Researcher: The target is a RusA family crossover junction endodeoxyribonuclease from Rosenbergiella australiborealis.

Target sequence: MNEYRITLPWPPSNNTYYRHARGRNYLSEKAEKFAEEVNSIIQQQYLALKIPQKLSVTIYASPPDNRKRDLDNVLKGLFDAITKAGFWLDDSQIDHLSISRIAKRKGGGIHMQVRTLDDDSLLTWEDICSG

Starting minibinder: PSSAAVKKEMTRVLKGSLRKVDRMMKIAKRKGYSKRKTTRLLKKLLDAHNAIMDPLFVALAVAEAAEAAQQ

Modeller: Every structure and every effect on binding here is a computed judgement from a model of the interface, not a measurement.

Researcher: Binder Phe57, in the second helix, rests against the target's Tyr46. If Phe57→Arg went in, would the complex be more or less stable?

Modeller: Much less stable, by prediction. The binder no longer settles into any reliable position, so I can't assign Arg57 a partner. A long, charged side chain may be a poor substitute for a nonpolar ring beside that tyrosine.

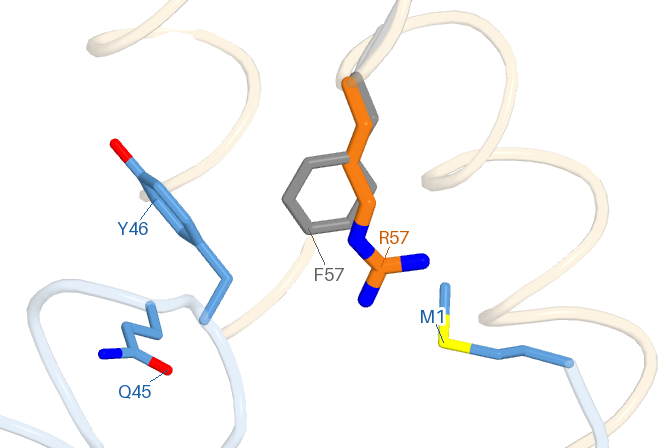
Phe57→Arg, laid onto the earlier pose near target Met1, Gln45 and Tyr46, with the old side chain gray, the new one orange and target residues blue. Throughout, dashed lines are the polar contacts of just the one model drawn; a bond that most other predictions lack is treated as absent in the text.

Researcher: Thr11, in the binder's first helix, only grazes target Tyr46. Does Thr11→Ser compromise recognition?

Modeller: No, predicted recognition improves, and this variant becomes the baseline. Ser11 also just grazes Tyr46, but the binder shifts. Its Lys15 and Leu18 take over from Met10 and Leu14 against Tyr46, Leu14 moves to target Leu47, and Leu18 leaves target Lys50. Losing a methyl group may let the helix settle differently, though serine's own contact doesn't explain the gain.

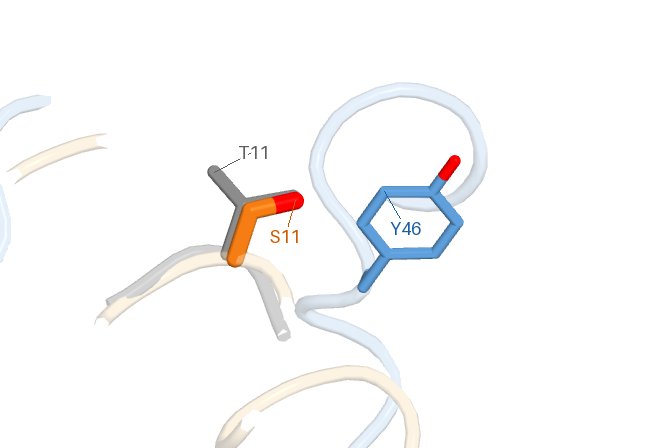
Thr11→Ser beside target Tyr46, with the old binder laid onto the new pose.

Researcher: So binder Lys15 now lies against target Tyr46. Could you tell me whether Lys15→Trp makes a weaker binder?

Modeller: Yes, it is predicted to be far weaker. The binder adopts a different pose, with Trp15 against target Asn2. Perhaps the rigid indole can't fit where the flexible lysine lay along the tyrosine ring.

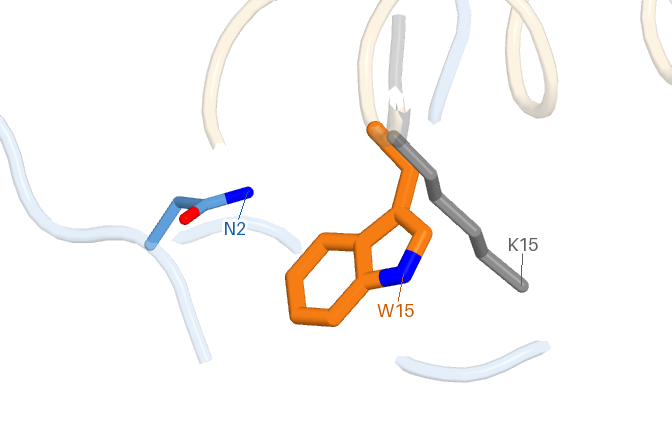
Lys15→Trp with target Asn2, the old binder laid onto the new pose.

Researcher: In this baseline, binder Phe57 contacts target Asn2, Glu3 and Tyr4. Does Phe57→Tyr improve complementarity?

Modeller: No, modelled binding worsens sharply. Tyr57 meets target Met1 and Tyr46 and hydrogen-bonds to the backbone of Gln45, while the first helix slips back toward its starting contacts. Accommodating the hydroxyl may cost more than the bond returns. As with arginine, a large side chain with a polar tip seems unwelcome here.

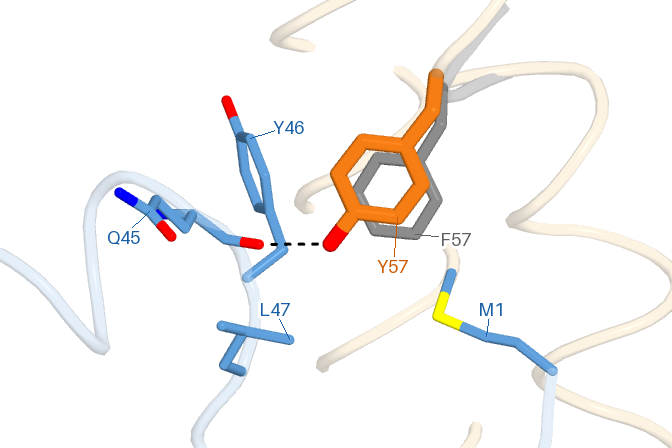
Phe57→Tyr near target Met1, Gln45, Tyr46 and Leu47, with the old binder laid onto the new pose.

Researcher: Met25, in the binder's first helix, leans on target Lys50. Would Met25→Tyr make the complex more or less stable?

Modeller: The prediction is considerably less stable. The binder sits differently, and Tyr25 finds no lasting partner. Methionine can bend to follow a lysine's hydrocarbon stem, which a stiff ring probably does less well.

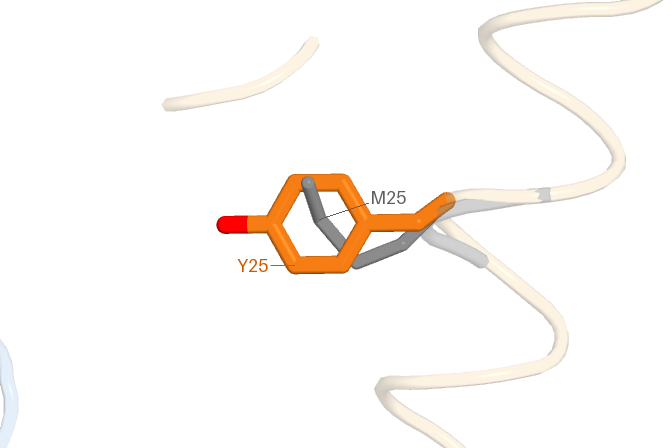
Met25→Tyr, with the old binder laid onto the new pose and no target residue close enough to draw.

Researcher: Ser17, on the same binder helix, brushes target Leu49. Does Ser17→Tyr compromise recognition?

Modeller: No, recognition is expected to improve, so this is the new baseline, with Ser11 retained. Tyr17 lies against Leu49 and hydrogen-bonds to its backbone. The pose also shifts: binder Met10 and Leu14 return to target Tyr46 in place of Lys15 and Leu18, Leu14 leaves target Leu47, and Leu18 regains target Lys50. Tyrosine probably bridges a gap serine couldn't, offering the loop both a nonpolar face and a hydroxyl.

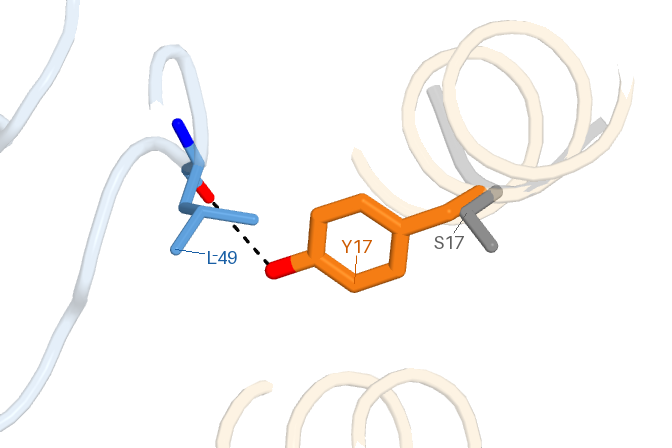
Ser17→Tyr at target Leu49, with the old binder laid onto the new pose.

Researcher: Lys43, in the binder's second helix, touches target Gln53. Does Lys43→Pro make it a weaker binder?

Modeller: Yes, much weaker in the prediction. The pose shifts and Pro43 ends up against target Tyr46. Binder Val21 loses target Lys50, and binder Thr39 loses target Pro52. Proline lacks the backbone NH that a helix relies on, so it probably distorts this part of the binding surface.

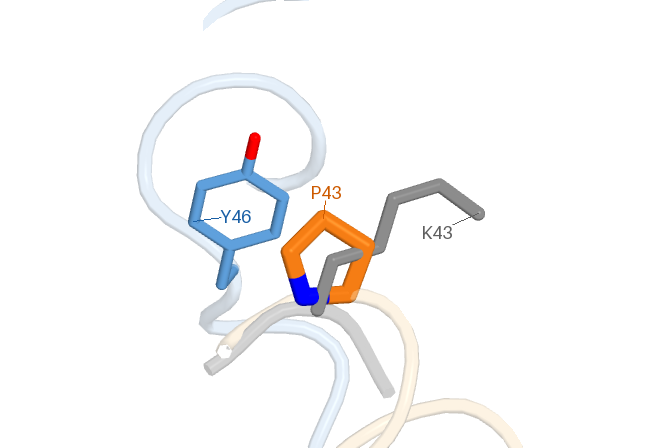
Lys43→Pro with target Tyr46, the old binder laid onto the new pose.

Researcher: Farther along that helix, binder Asp54 makes only glancing contact with target Met1. Does Asp54→Thr improve complementarity?

Modeller: No, computed binding is essentially unchanged, and the baseline stays. Thr54 has no consistent target contact, although binder Met53 picks up target Tyr46. The aspartate's charge apparently contributes little.

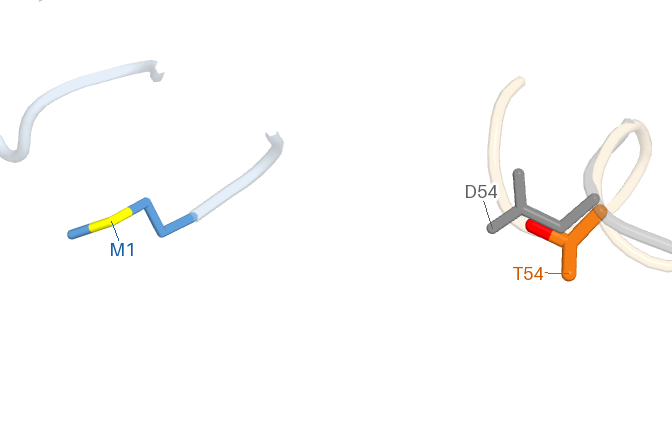
Asp54→Thr near target Met1.

Researcher: Thr39, also in the binder's second helix, sits against target Pro52. With Thr39→Trp, would the complex be more or less stable?

Modeller: Far less stable, as modelled. Trp39 keeps Pro52 and reaches target Gln53 and Asp119, but binder Val21 loses target Lys50 and binder Leu46 loses target Ile51. The bulky ring may act as a wedge, making contacts of its own while loosening the fit along the loop.

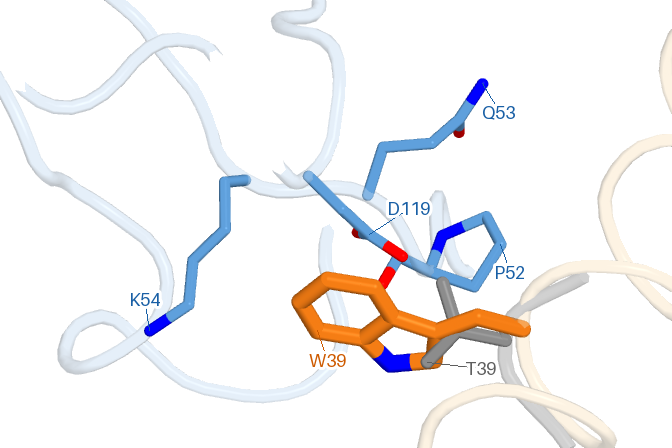
Thr39→Trp among target Pro52, Gln53, Lys54 and Asp119.

Researcher: Binder Ser11 still only skims target Tyr46. Does Ser11→Trp compromise recognition?

Modeller: Yes, predicted recognition suffers badly. Trp11 does press against target Gln43 and Tyr46, so the new contacts alone don't account for it. Since serine is favored over both threonine and tryptophan, I infer that this position does best with little bulk.

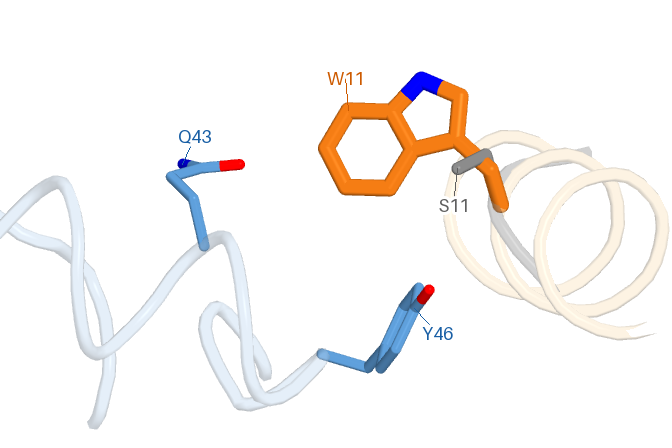
Ser11→Trp beside target Gln43 and Tyr46.

Researcher: Leu18, in the binder's first helix, lies along target Lys50. I wonder whether Leu18→Gln weakens the binder.

Modeller: It is predicted to be about equivalent, so Leu18 stays. Gln18 gives up the Lys50 contact and hydrogen-bonds to the backbone of target Ala48. Loops often leave backbone groups available, and that polar bond may offset the lost packing.

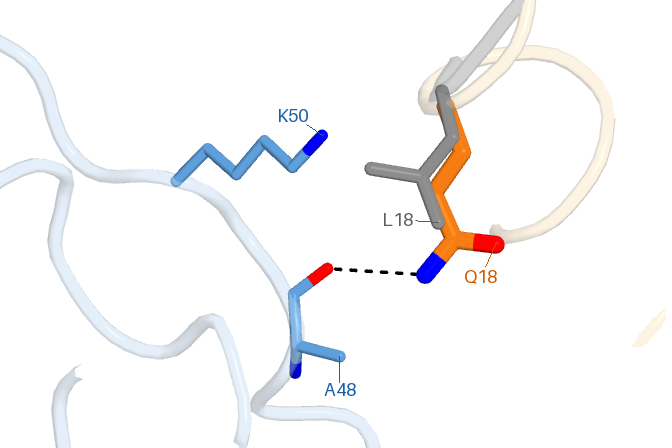
Leu18→Gln near target Ala48 and Lys50.

Researcher: Binder Tyr17 both rests on target Leu49 and bonds to its backbone. Does Tyr17→Lys improve complementarity?

Modeller: No, binding is expected to worsen. Lys17 still hydrogen-bonds to that backbone, but the packing against Leu49 is gone. This suggests that the bond alone doesn't match what tyrosine offers, and that the ring contributes too.

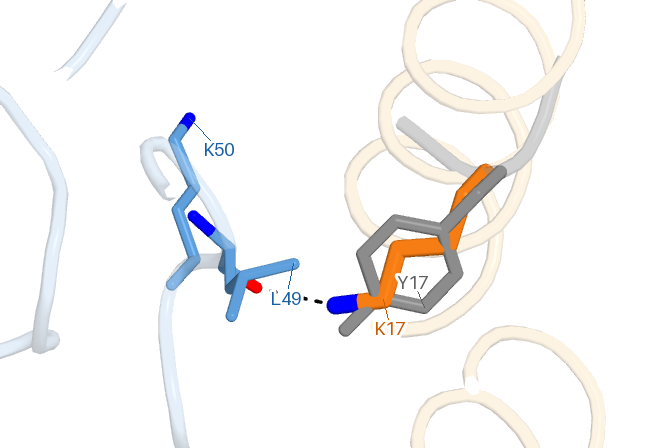
Tyr17→Lys near target Leu49 and Lys50.

Researcher: Back to binder Asp54, with its faint touch on target Met1. Would Asp54→Tyr leave the complex more or less stable?

Modeller: About equally stable, according to the model, and the edit isn't kept. Despite its reach, Tyr54 forms no persistent contact with the target. The position probably lies outside the part of the interface that matters.

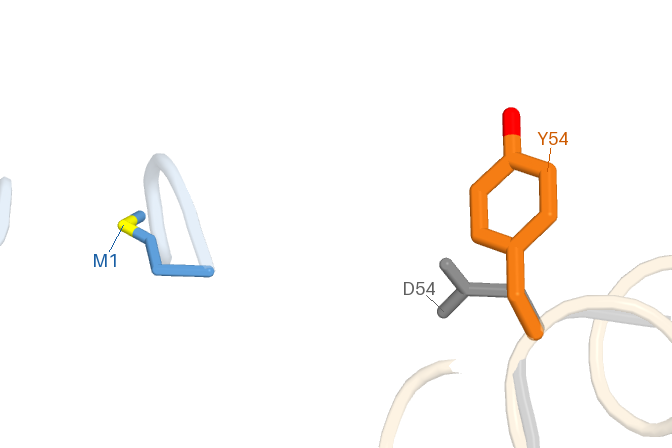
Asp54→Tyr near target Met1.

Researcher: In the current baseline, binder Phe57 is against target Tyr46 again. Does Phe57→Val compromise recognition?

Modeller: No, predicted recognition is about the same, and Phe57 stays. Val57 has no stable partner, but binder Lys7 gains target Tyr46 and binder Arg36 forms a salt bridge with target Asp120, which may compensate. So the ring looks dispensable here. The trouble with arginine and tyrosine may lie in the polar groups they add, though each was compared with an earlier baseline.

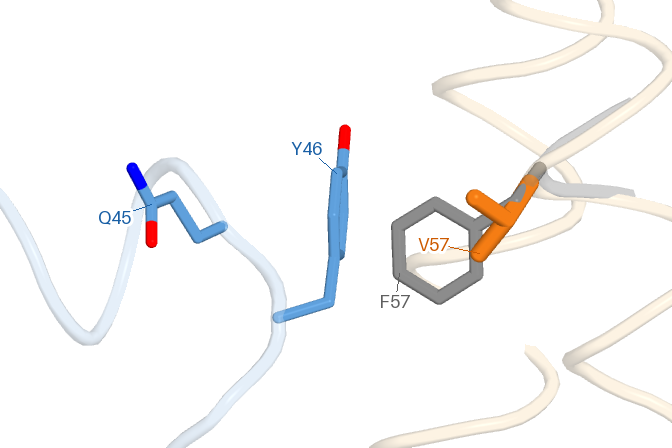
Phe57→Val near target Gln45 and Tyr46.

Researcher: Returning to binder Lys43, which contacts target Gln53, does Lys43→Thr give a weaker binder?

Modeller: Not weaker, just comparable in the prediction, so the baseline holds. Thr43 keeps the Gln53 contact, and binder Arg36 gains a salt bridge with target Asp119. Neither lysine's length nor its charge seems essential, which fits the idea that proline's problem is the helix backbone.

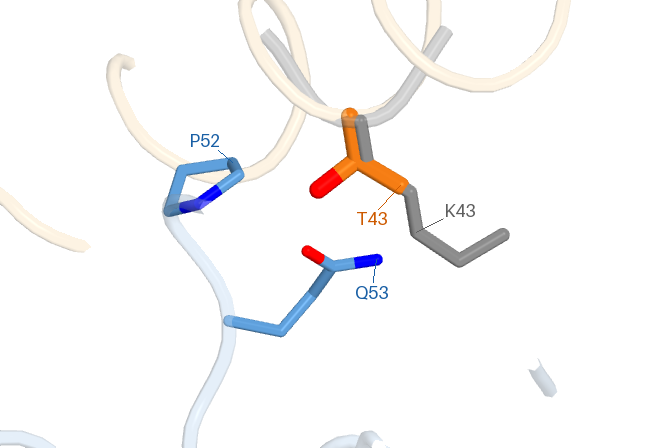
Lys43→Thr beside target Pro52 and Gln53.

Researcher: Leu46, in the binder's second helix, nestles against target Leu49 and Ile51. Does Leu46→Val improve complementarity?

Modeller: No, modelled binding is far worse. The pose shifts, and Val46 contacts target Tyr46 instead of those two residues. Valine is also nonpolar, but it is probably too short to fill that hydrophobic patch, and its branching near the backbone suits a helix less well.

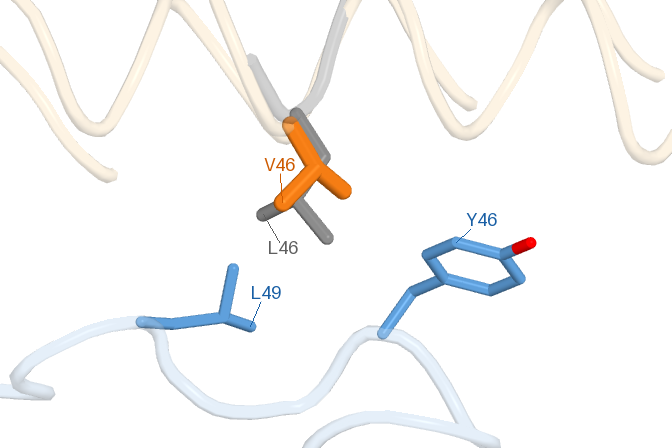
Leu46→Val near target Tyr46 and Leu49, with the old binder laid onto the new pose.

Researcher: Binder Asp54 remains at the fringe of target Met1. If Asp54→Phe went in, would the complex be more or less stable?

Modeller: Predicted stability hardly moves, and Asp54 stays. Like threonine and tyrosine there, Phe54 makes no sustained contact. A hydrophobic ring presumably adds nothing when it has no surface to lie against.

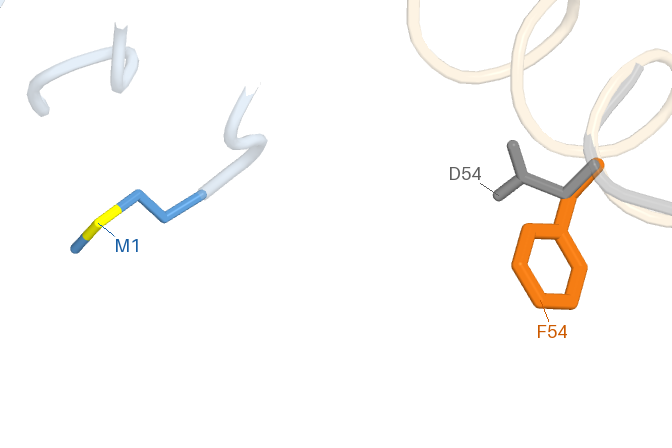
Asp54→Phe near target Met1.

Researcher: Binder Tyr17 has its ring against target Leu49 and its hydrogen bond to that residue's backbone. Does Tyr17→Phe compromise recognition?

Modeller: Yes, severely, by prediction. Phe17 still touches Leu49, but the hydrogen bond is lost and the binder takes a different pose. Only the hydroxyl has been removed, so it probably helps fix the binder's position. Lysine keeps the bond without the packing, phenylalanine the packing without the bond, and neither matches tyrosine.

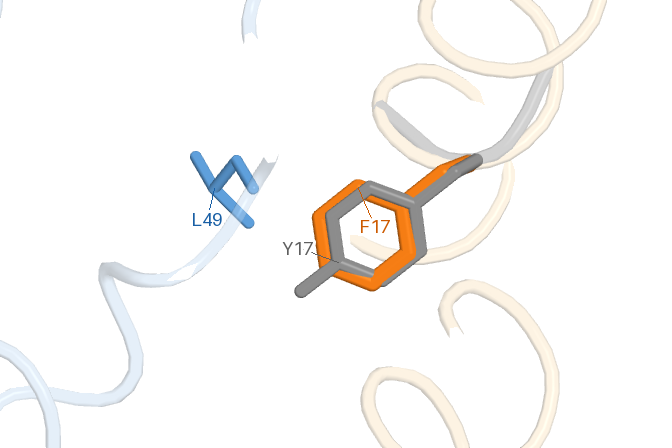
Tyr17→Phe at target Leu49, with the old binder laid onto the new pose.

Researcher: Which design comes out best overall?

Modeller: The one carrying Thr11→Ser/Ser17→Tyr. It is predicted to bind far better than the starting design, and its interface is modelled with confidence.

Final sequence: PSSAAVKKEMSRVLKGYLRKVDRMMKIAKRKGYSKRKTTRLLKKLLDAHNAIMDPLFVALAVAEAAEAAQQ

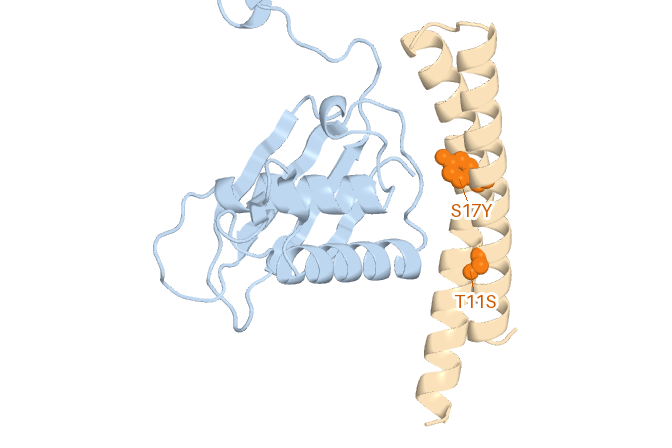
The whole final complex, with the target pale blue, the binder pale orange and the side chains that differ from the start as orange spheres.

Researcher: What does this target want from a binder?

Modeller: The predictions favor two helices fitted closely against the target's loop from Tyr46 to Gln53. The clearest preferences are a tyrosine at binder position 17, supplying both packing and a backbone hydrogen bond at target Leu49, and a leucine at binder position 46, reaching target Leu49 and Ile51. Position 11 does best small, as serine.

Around these, binder Met10, Leu14 and Phe57 give target Tyr46 nonpolar company, though valine also serves at 57. Binder Leu18 and Val21 flank target Lys50, while Asp22 pairs with its charge. Binder Thr39 and Leu42 cover target Pro52, Lys43 meets Gln53, the flexible Met25 reaches target Leu89, and binder Asn50 bonds to the backbone of target Met1. Several of these positions were never varied, so their roles rest on modelled contacts alone.

There is room for glutamine at binder position 18, threonine at 43, and threonine or aromatic rings at 54, with no predicted gain. The predictions argue against tryptophan at 11, 15 or 39, tyrosine at 25, arginine or tyrosine at 57, proline at 43, shortening Leu46, and giving up either the ring or the hydroxyl of Tyr17.